# Stepwise mutations in a minibinder for a bacterial YbaK-like protein

An arginine sits just past the end of a helix on this target, at the head of a stretch of loop with proline and leucine side chains and an accessible backbone. The target was a bacterial YbaK/aminoacyl-tRNA synthetase-associated domain-containing protein, and the binder was a 72-residue helical minibinder. All structures and binding outcomes here were computational predictions, and none came from an assay.

Target sequence: MSDHPVFDVLCDLLTTSGARFRVLEHPAEGKSDVIAAIRGTRPEQGAKAMLCTFKDGGGSTALAVIPGHLKIDFRKVADAVGRRKATLAPPDVAATVTRCVMGAVPPFVFDGNVTLVVDPALVERNDEIAFNAGRLDRSVVLDSADYVRIARPLLADITRPEAADGDALAG

Starting binder: MEELARMLRRGKFTKKARIMAHNLAQSDRESAREVLRLLEELAERARRSGNEEIYRDARFLIRQVRALLASQ

Folding the sequences together gives this model.
């Protein structure tokens, strides 16, 4: 019996794709603000993956991925995928779709019915990203360019505003 | 593609421009090559004018687009 099929599939994918990554073993922890200290990574490197459902979606879902220090904007998620009113998927739906317990969902989709949407803040100015890899006691630290290359996400602005002096180049 | 080029000529390297560049670079190899050319031009202008933030953002995105091109 495969005890951790998502972890196994992910590691196989990364290996066969020639990705630069490493696996960290740690005590089980799913909370993004806690796990960063355990990993020894910055919170903004953490990929926080949240499965979203839509009022008008008829069963379609999106995996929204943002940096661990930011908060999701569900209106922006819905807009990014052309849907109405996004909400966090109920836990049983998330477990069924992702095959992961809460907090262990990696920022990858393995099912064509799930749209992967990533806020570019995750992959900007971070050479590596970190995430729980289908189990609460294992993380992956992955080269951010390899992540984009392999996962092929739809990039979209899906986070709530942080402090007012963010990117000064915004017009 | 033309919208991205117009934004970059105006000196706008906003989150919107960066998203557009990423998504265009993923659409096909020809688009990735054109995005790369635009970003390299932007990076050089930023370097000459001493705009360190634009330079860093452009160089980071260039690395991402080069990885996409190398995998094809």
């Amino acid at each position: 019996m495969s005890d951790h099929p998502v972890f196994d599939v992910l590691c196989d994918l990364l290996t066969t794709s020639g990705a630069r990554f490493r696996v960290l073993e740690h005590p089980a922890e799913g909370k993004s603000d806690v796990i960063a200290a355990i990993r020894g990574t910055r919170p903004e490197q953490g990929a926080k993956a949240m499965l979203c459902t839509f009022k008008d979606g008829g069963g379609s879902t999106a995996l929204a991925v943002i940096p661990g220090h930011l908060k999701i904007d569900f209106r922006k998620v819905a807009d990014a995928v052309g849907r109405r009113k996004a909400t966090l998927a109920p836990p049983d739906v998330a477990a069924t779709v992702t095959r992961c317990v809460m907090g262990a969902v990696p920022p990858f989709v393995f099912d064509g019915n799930v749209t992967l949407v990533v806020d570019p803040a995750l992959v900007e100015r971070n050479d590596e990203i970190a995430f729980n890899a289908g189990r609460l006691d294992r993380s992956v630290v992955l080269d951010s360019a390899d992540y984009v290359r392999i996962a092929r996400p739809l990039l979209a602005d899906i986070t709530r505003p942080e402090a007012a002096d963010g990117d000064a180049l915004a017009g | 593609m033309e919208e991205l080029a117009r934004m970059l000529r105006r000196g706008k390297f906003t989150k919107k421009a960066r998203i557009m560049a990423h998504n265009l670079a993923q659409s096909d190899r020809e688009s990735a090559r054109e995005v790369l050319r635009l970003l390299e031009e932007l990076a050089e202008r930023a370097r000459r004018s001493g705009n360190e933030e634009i330079y860093r953002d452009a160089r980071f995105l260039i690395r991402q687009v080069r990885a996409l091109l190398a995998s094809q």

The binder met the target through two helices. Helix 2 ran from the target's Pro120 toward the loop beginning at Arg152, while helix 4 reached from around Arg125 to Arg149. Each step made one mutation in the baseline, meaning the best design up to that point.

## Step 1: R63F

R63F was predicted to reduce affinity relative to the starting design. The binder's Arg63, on helix 4, had formed a salt bridge with the target's Asp143, despite lying near the target's similarly charged Arg20. Phenylalanine gave no reliable pose, suggesting that the bridge was worth more than relief from that repulsion. Arg63 stayed.

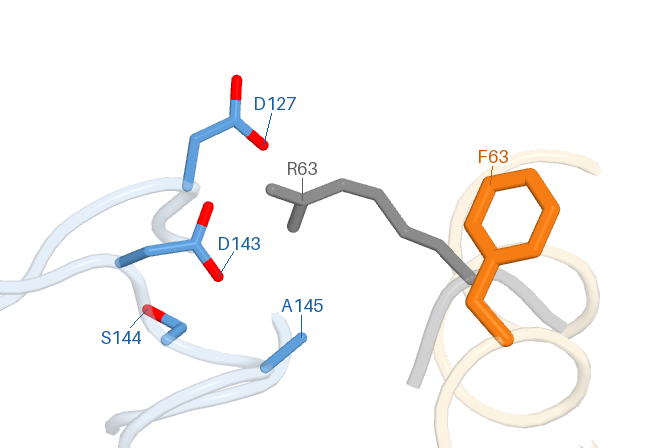
R63F near the target's Asp127, Asp143 and Ala145, with the old side chain in gray, the new in orange and target residues in blue. These views use one predicted model apiece and draw its polar contacts as dashes; the text counts only contacts that most of the models share.

## Step 2: E53D

The expected effect of E53D was that binding became neither stronger nor weaker. The binder's Glu53, on helix 4, had paired with the target's Arg125, whereas the shorter aspartate made no lasting contact. That salt bridge apparently contributed little, and the baseline was unchanged.

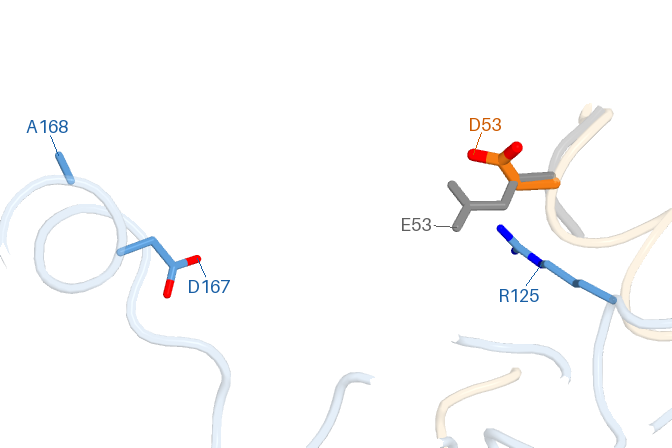
E53D near the target's Arg125.

## Step 3: Q26D

In simulations, the Q26D variant bound about as favorably as the baseline. The binder's Gln26, on helix 2, had hydrogen-bonded to the target's Pro153 backbone and, through its own backbone, to Arg152. Aspartate kept the latter bond and traded the former for a salt bridge with Arg152. The exchange seemed an even one, and it was not adopted.

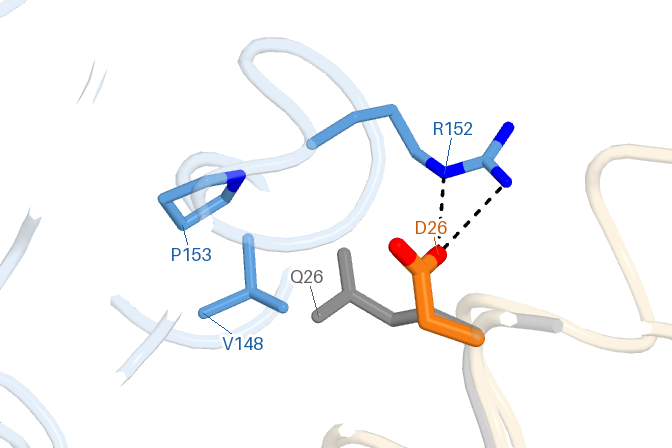
Q26D beside the target's Arg152 and Pro153.

## Step 4: F60A

The predicted affinity of F60A came out ahead of the baseline. The binder's Phe60, on helix 4, had lain across the target's Glu124, Arg125, Asn126 and Asp127. Alanine only grazed Glu124, and the binder's Ser71 also lost contact with Arg149. These losses did not explain the gain, although a greasy ring may have been a poor match for so polar a surface. F60A entered the baseline.

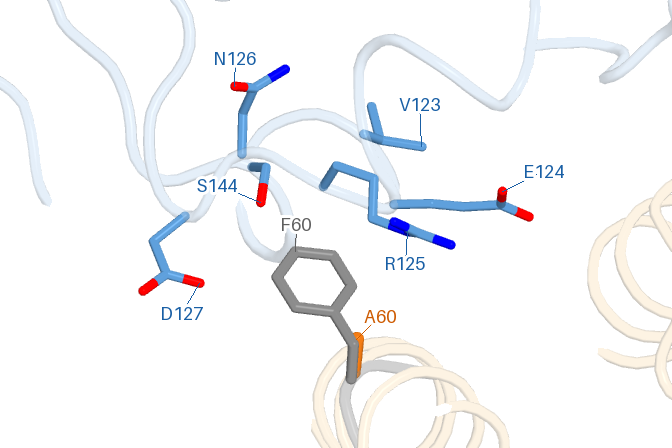
F60A beside the target's Val123 to Asp127.

## Step 5: I19G

I19G was predicted to reduce affinity sharply. The binder's Ile19, on helix 2, had nestled against the target's Pro120, Ala156 and Asp157, and with glycine the complex could not be modelled confidently. Removing the side chain probably emptied a hydrophobic contact, and glycine also tends to loosen helices. Ile19 was retained.

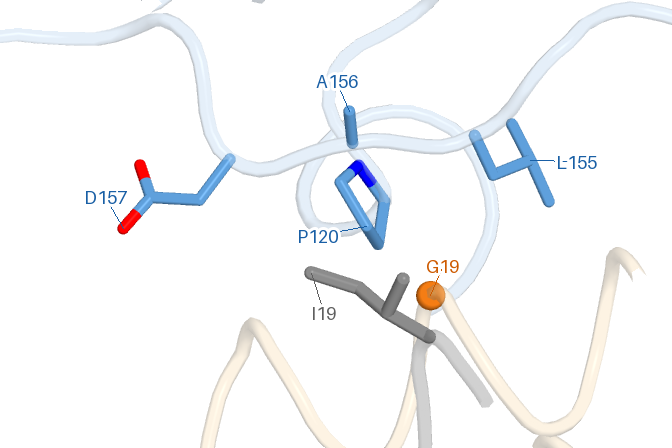
I19G facing the target's Pro120, Ala156 and Asp157.

## Step 6: L68K

The predicted effect of L68K was much weaker binding. The binder's Leu68, on helix 4, had rested against the target's Arg149 and Arg152, whose long stems offer nonpolar surface. Lysine left no dependable pose, plausibly because it lost leucine's fit and brought positive charge toward the arginines. It was discarded.

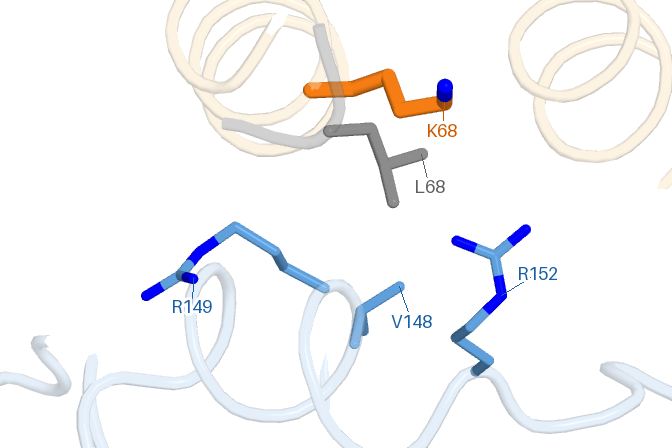
L68K near the target's Val148, Arg149 and Arg152.

## Step 7: K15Y

The K15Y variant was modelled as binding about as well as the baseline. The binder's Lys15, on helix 2, had formed salt bridges with the target's Asp119 and Asp157 while leaning on Pro120 and Asp157. Tyrosine kept that packing and hydrogen-bonded to Asp119 and the Ala121 backbone. Elsewhere, the binder's His22 gained a hydrogen bond to Glu124, and its Arg63 met Asp127. These contacts apparently offset the lost charge pairs, but Lys15 remained.

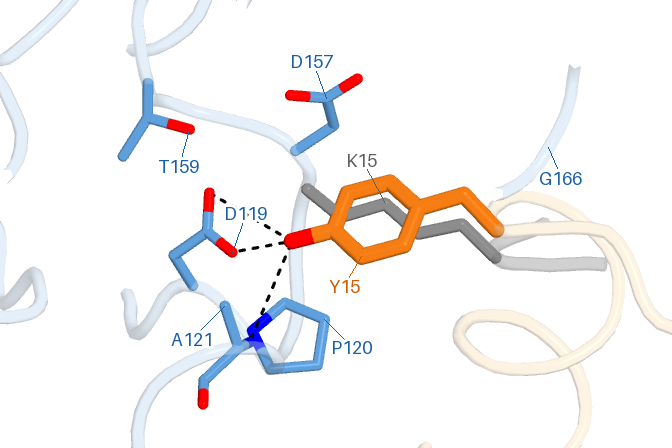
K15Y among the target's Asp119, Pro120, Ala121 and Asp157.

## Step 8: Q26R

The computed affinity of Q26R came out far ahead. Like glutamine, the binder's Arg26 bonded to the target's Arg152 and the Pro153 backbone, but it also hydrogen-bonded to the Arg152 backbone and lay along Pro153 and Leu154. The binder's His22 gained a bond to the Pro153 backbone and its Ala67 met Val148 and Arg149, although its Gln64 lost a bond to the Val123 backbone.

Aspartate's charge complementarity had brought no benefit here, so the advantage probably came from arginine's reach, with a stem for packing and a tip that donates hydrogen bonds. Q26R joined F60A in the baseline.

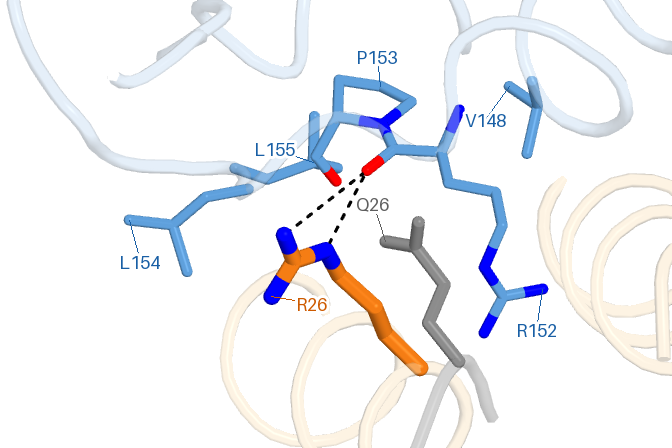
Q26R along the target's Arg152, Pro153 and Leu154.

## Step 9: I19W

I19W was predicted to lower affinity greatly. Replacing the binder's Ile19 with tryptophan left no credible pose against the target's Pro120, Ala156 and Asp157. Together with the glycine result, this suggested a space that needed filling but had little room for a bulky ring. Isoleucine stayed.

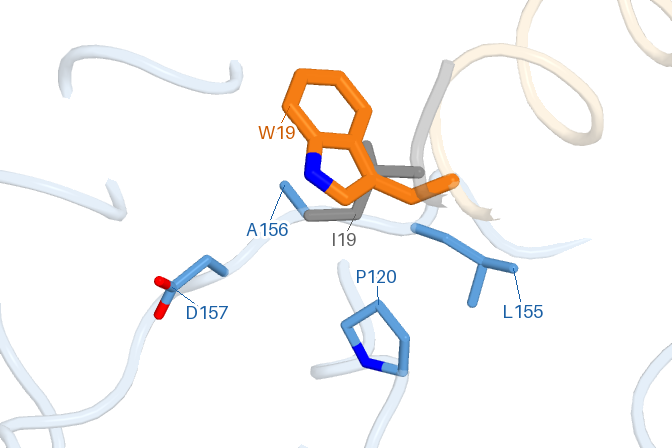
I19W facing the target's Pro120, Ala156 and Asp157.

## Step 10: A60R

The expected effect of A60R was little change in binding. Like alanine, the binder's Arg60 only brushed the target's Glu124. The binder's Gln64 gained a bond to the Ala145 backbone, while its Lys15 lost Asp119 and Pro120 and its Ile19 lost Asp157. Since a long side chain was tolerated, size alone was unlikely to have been phenylalanine's problem. Ala60 was kept.

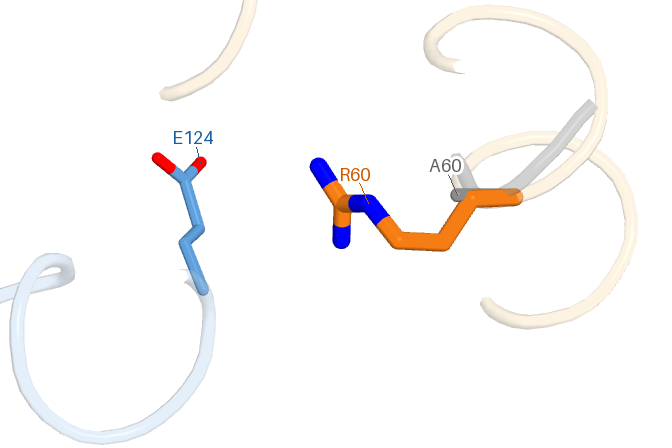
A60R near the target's Glu124, with the old binder laid onto the new pose.

## Step 11: H22D

In simulations, H22D bound far less favorably than the baseline. The binder's His22, on helix 2, had hydrogen-bonded to the target's Pro153 backbone and pressed against Leu155. Aspartate produced no trustworthy pose. It normally cannot donate a hydrogen bond to a backbone carbonyl, and burying its charge beside leucine was probably costly. His22 remained.

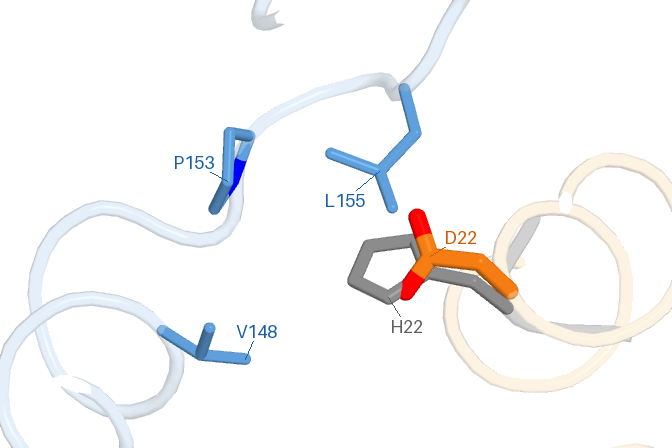
H22D near the target's Pro153 and Leu155, with the variant laid onto the earlier design's pose.

## Step 12: L68F

The predicted affinity of L68F fell far behind. By now the binder's Leu68 touched the target's Val148 and Arg152, and its backbone hydrogen-bonded to Arg152. Phenylalanine kept only the packing against Arg152, and the binder shifted. New contacts formed with the target's Leu155 and Ala145, but the binder's Lys15 lost its salt bridges. With lysine also disfavored, the position seemed to need leucine's shape as well as its hydrophobicity, and leucine stayed.

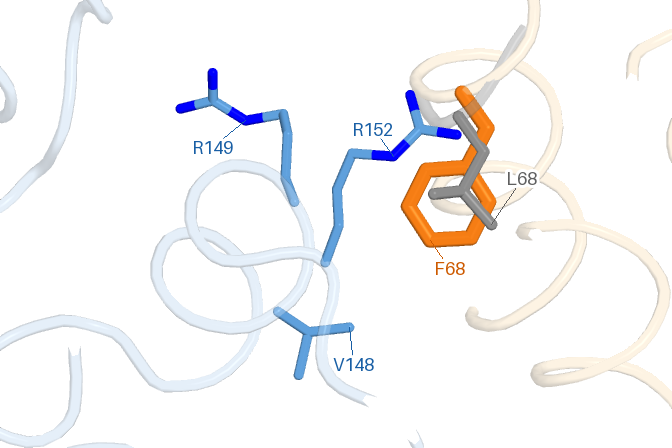
L68F near the target's Val148, Arg149 and Arg152, with the old binder laid onto the new pose.

## Step 13: Q64E

Q64E was predicted to weaken binding greatly. The binder's Gln64, on helix 4, had sat against the target's Val148, which glutamate hardly reached. The pose moved, taking the binder's Lys15 from Asp119, Pro120 and Asp157 to Glu124. Glutamate nearly matches glutamine in shape, so the likely cause was a negative charge, with no hydrogen-bond donor, beside a nonpolar residue. It was dropped.

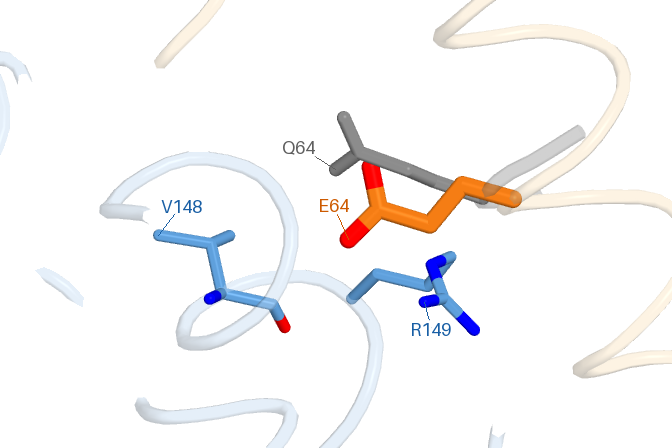
Q64E near the target's Val148 and Arg149, with the old binder laid onto the new pose.

## Step 14: Q64N

The predicted effect of Q64N was stronger binding. The binder's Asn64 kept glutamine's contact with the target's Val148 and restored a hydrogen bond to the Val123 backbone. The binder's Ala60 and Arg63 settled against Glu124 and Ala145 respectively, though its Arg26 lost the bond to Pro153. The shorter neutral amide appeared better placed to reach the backbone, and Q64N was carried forward.

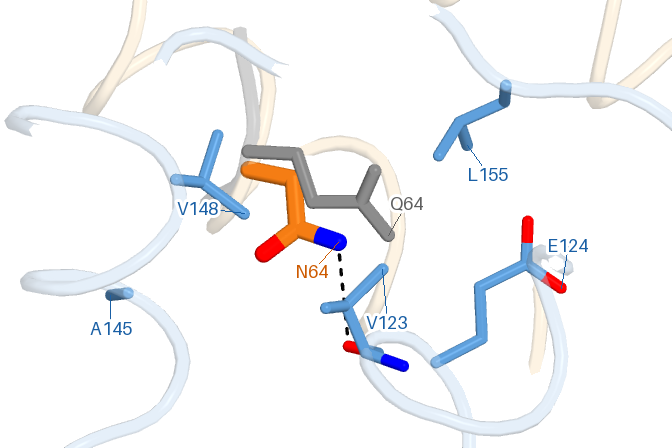
Q64N between the target's Val123 and Val148.

## Step 15: S71G

The S71G variant was modelled as binding about as favorably as the baseline. The binder's Ser71, at the end of helix 4, had touched the target's Arg149 and Arg152 and hydrogen-bonded to the latter. Glycine merely skimmed both, and the binder's Arg56 came near the similarly charged Arg125. Serine's contacts seemed dispensable, but with no gain the baseline stood.

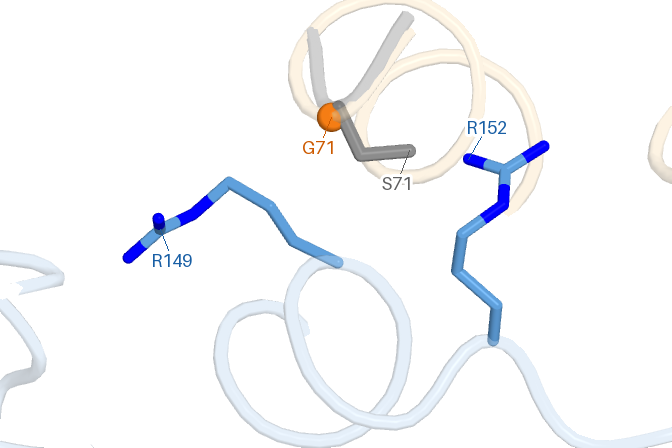
S71G beside the target's Arg149 and Arg152.

## The resulting design

The best design was Q26R/F60A/Q64N. It was predicted to bind far better than the starting binder, with a confidently modelled interface.

Final binder: MEELARMLRRGKFTKKARIMAHNLARSDRESAREVLRLLEELAERARRSGNEEIYRDARALIRNVRALLASQ

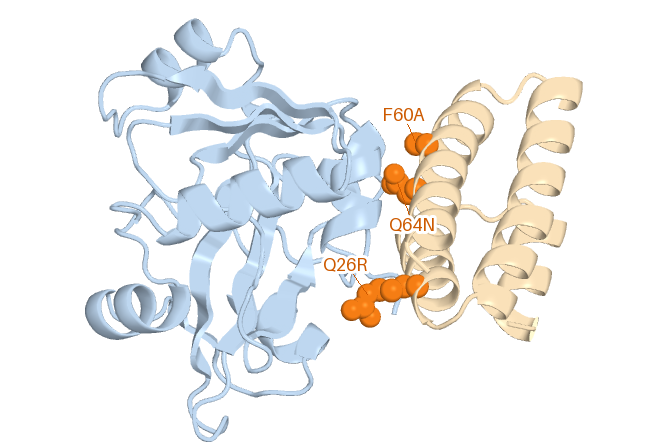
The final complex, with the target in pale blue, the binder in pale orange and the side chains changed from the start as orange spheres.

## What this target wanted from a binder

On binder helix 2, the predictions favored a medium-sized hydrophobic side chain at position 19, against the target's Pro120 and Ala156. They also favored side chains able both to pack and to donate hydrogen bonds along the target's Arg152 to Leu155 loop, namely histidine at 22 and arginine at 26.

On helix 4, they favored arginine at 63 near the target's aspartates, a short neutral amide at 64 between Val123 and Val148, and leucine at 68 against Val148 and Arg152. Binder positions 15, 53 and 71 tolerated the substitutions tried, and position 60 did equally well with alanine or arginine.

The predictions argued against glycine or tryptophan at 19, acidic residues at 22 or 64, lysine at 68, and phenylalanine at 60, 63 or 68. Overall, they favored well-fitted packing and hydrogen bonds to the target's backbone over extra bulk or an added salt bridge.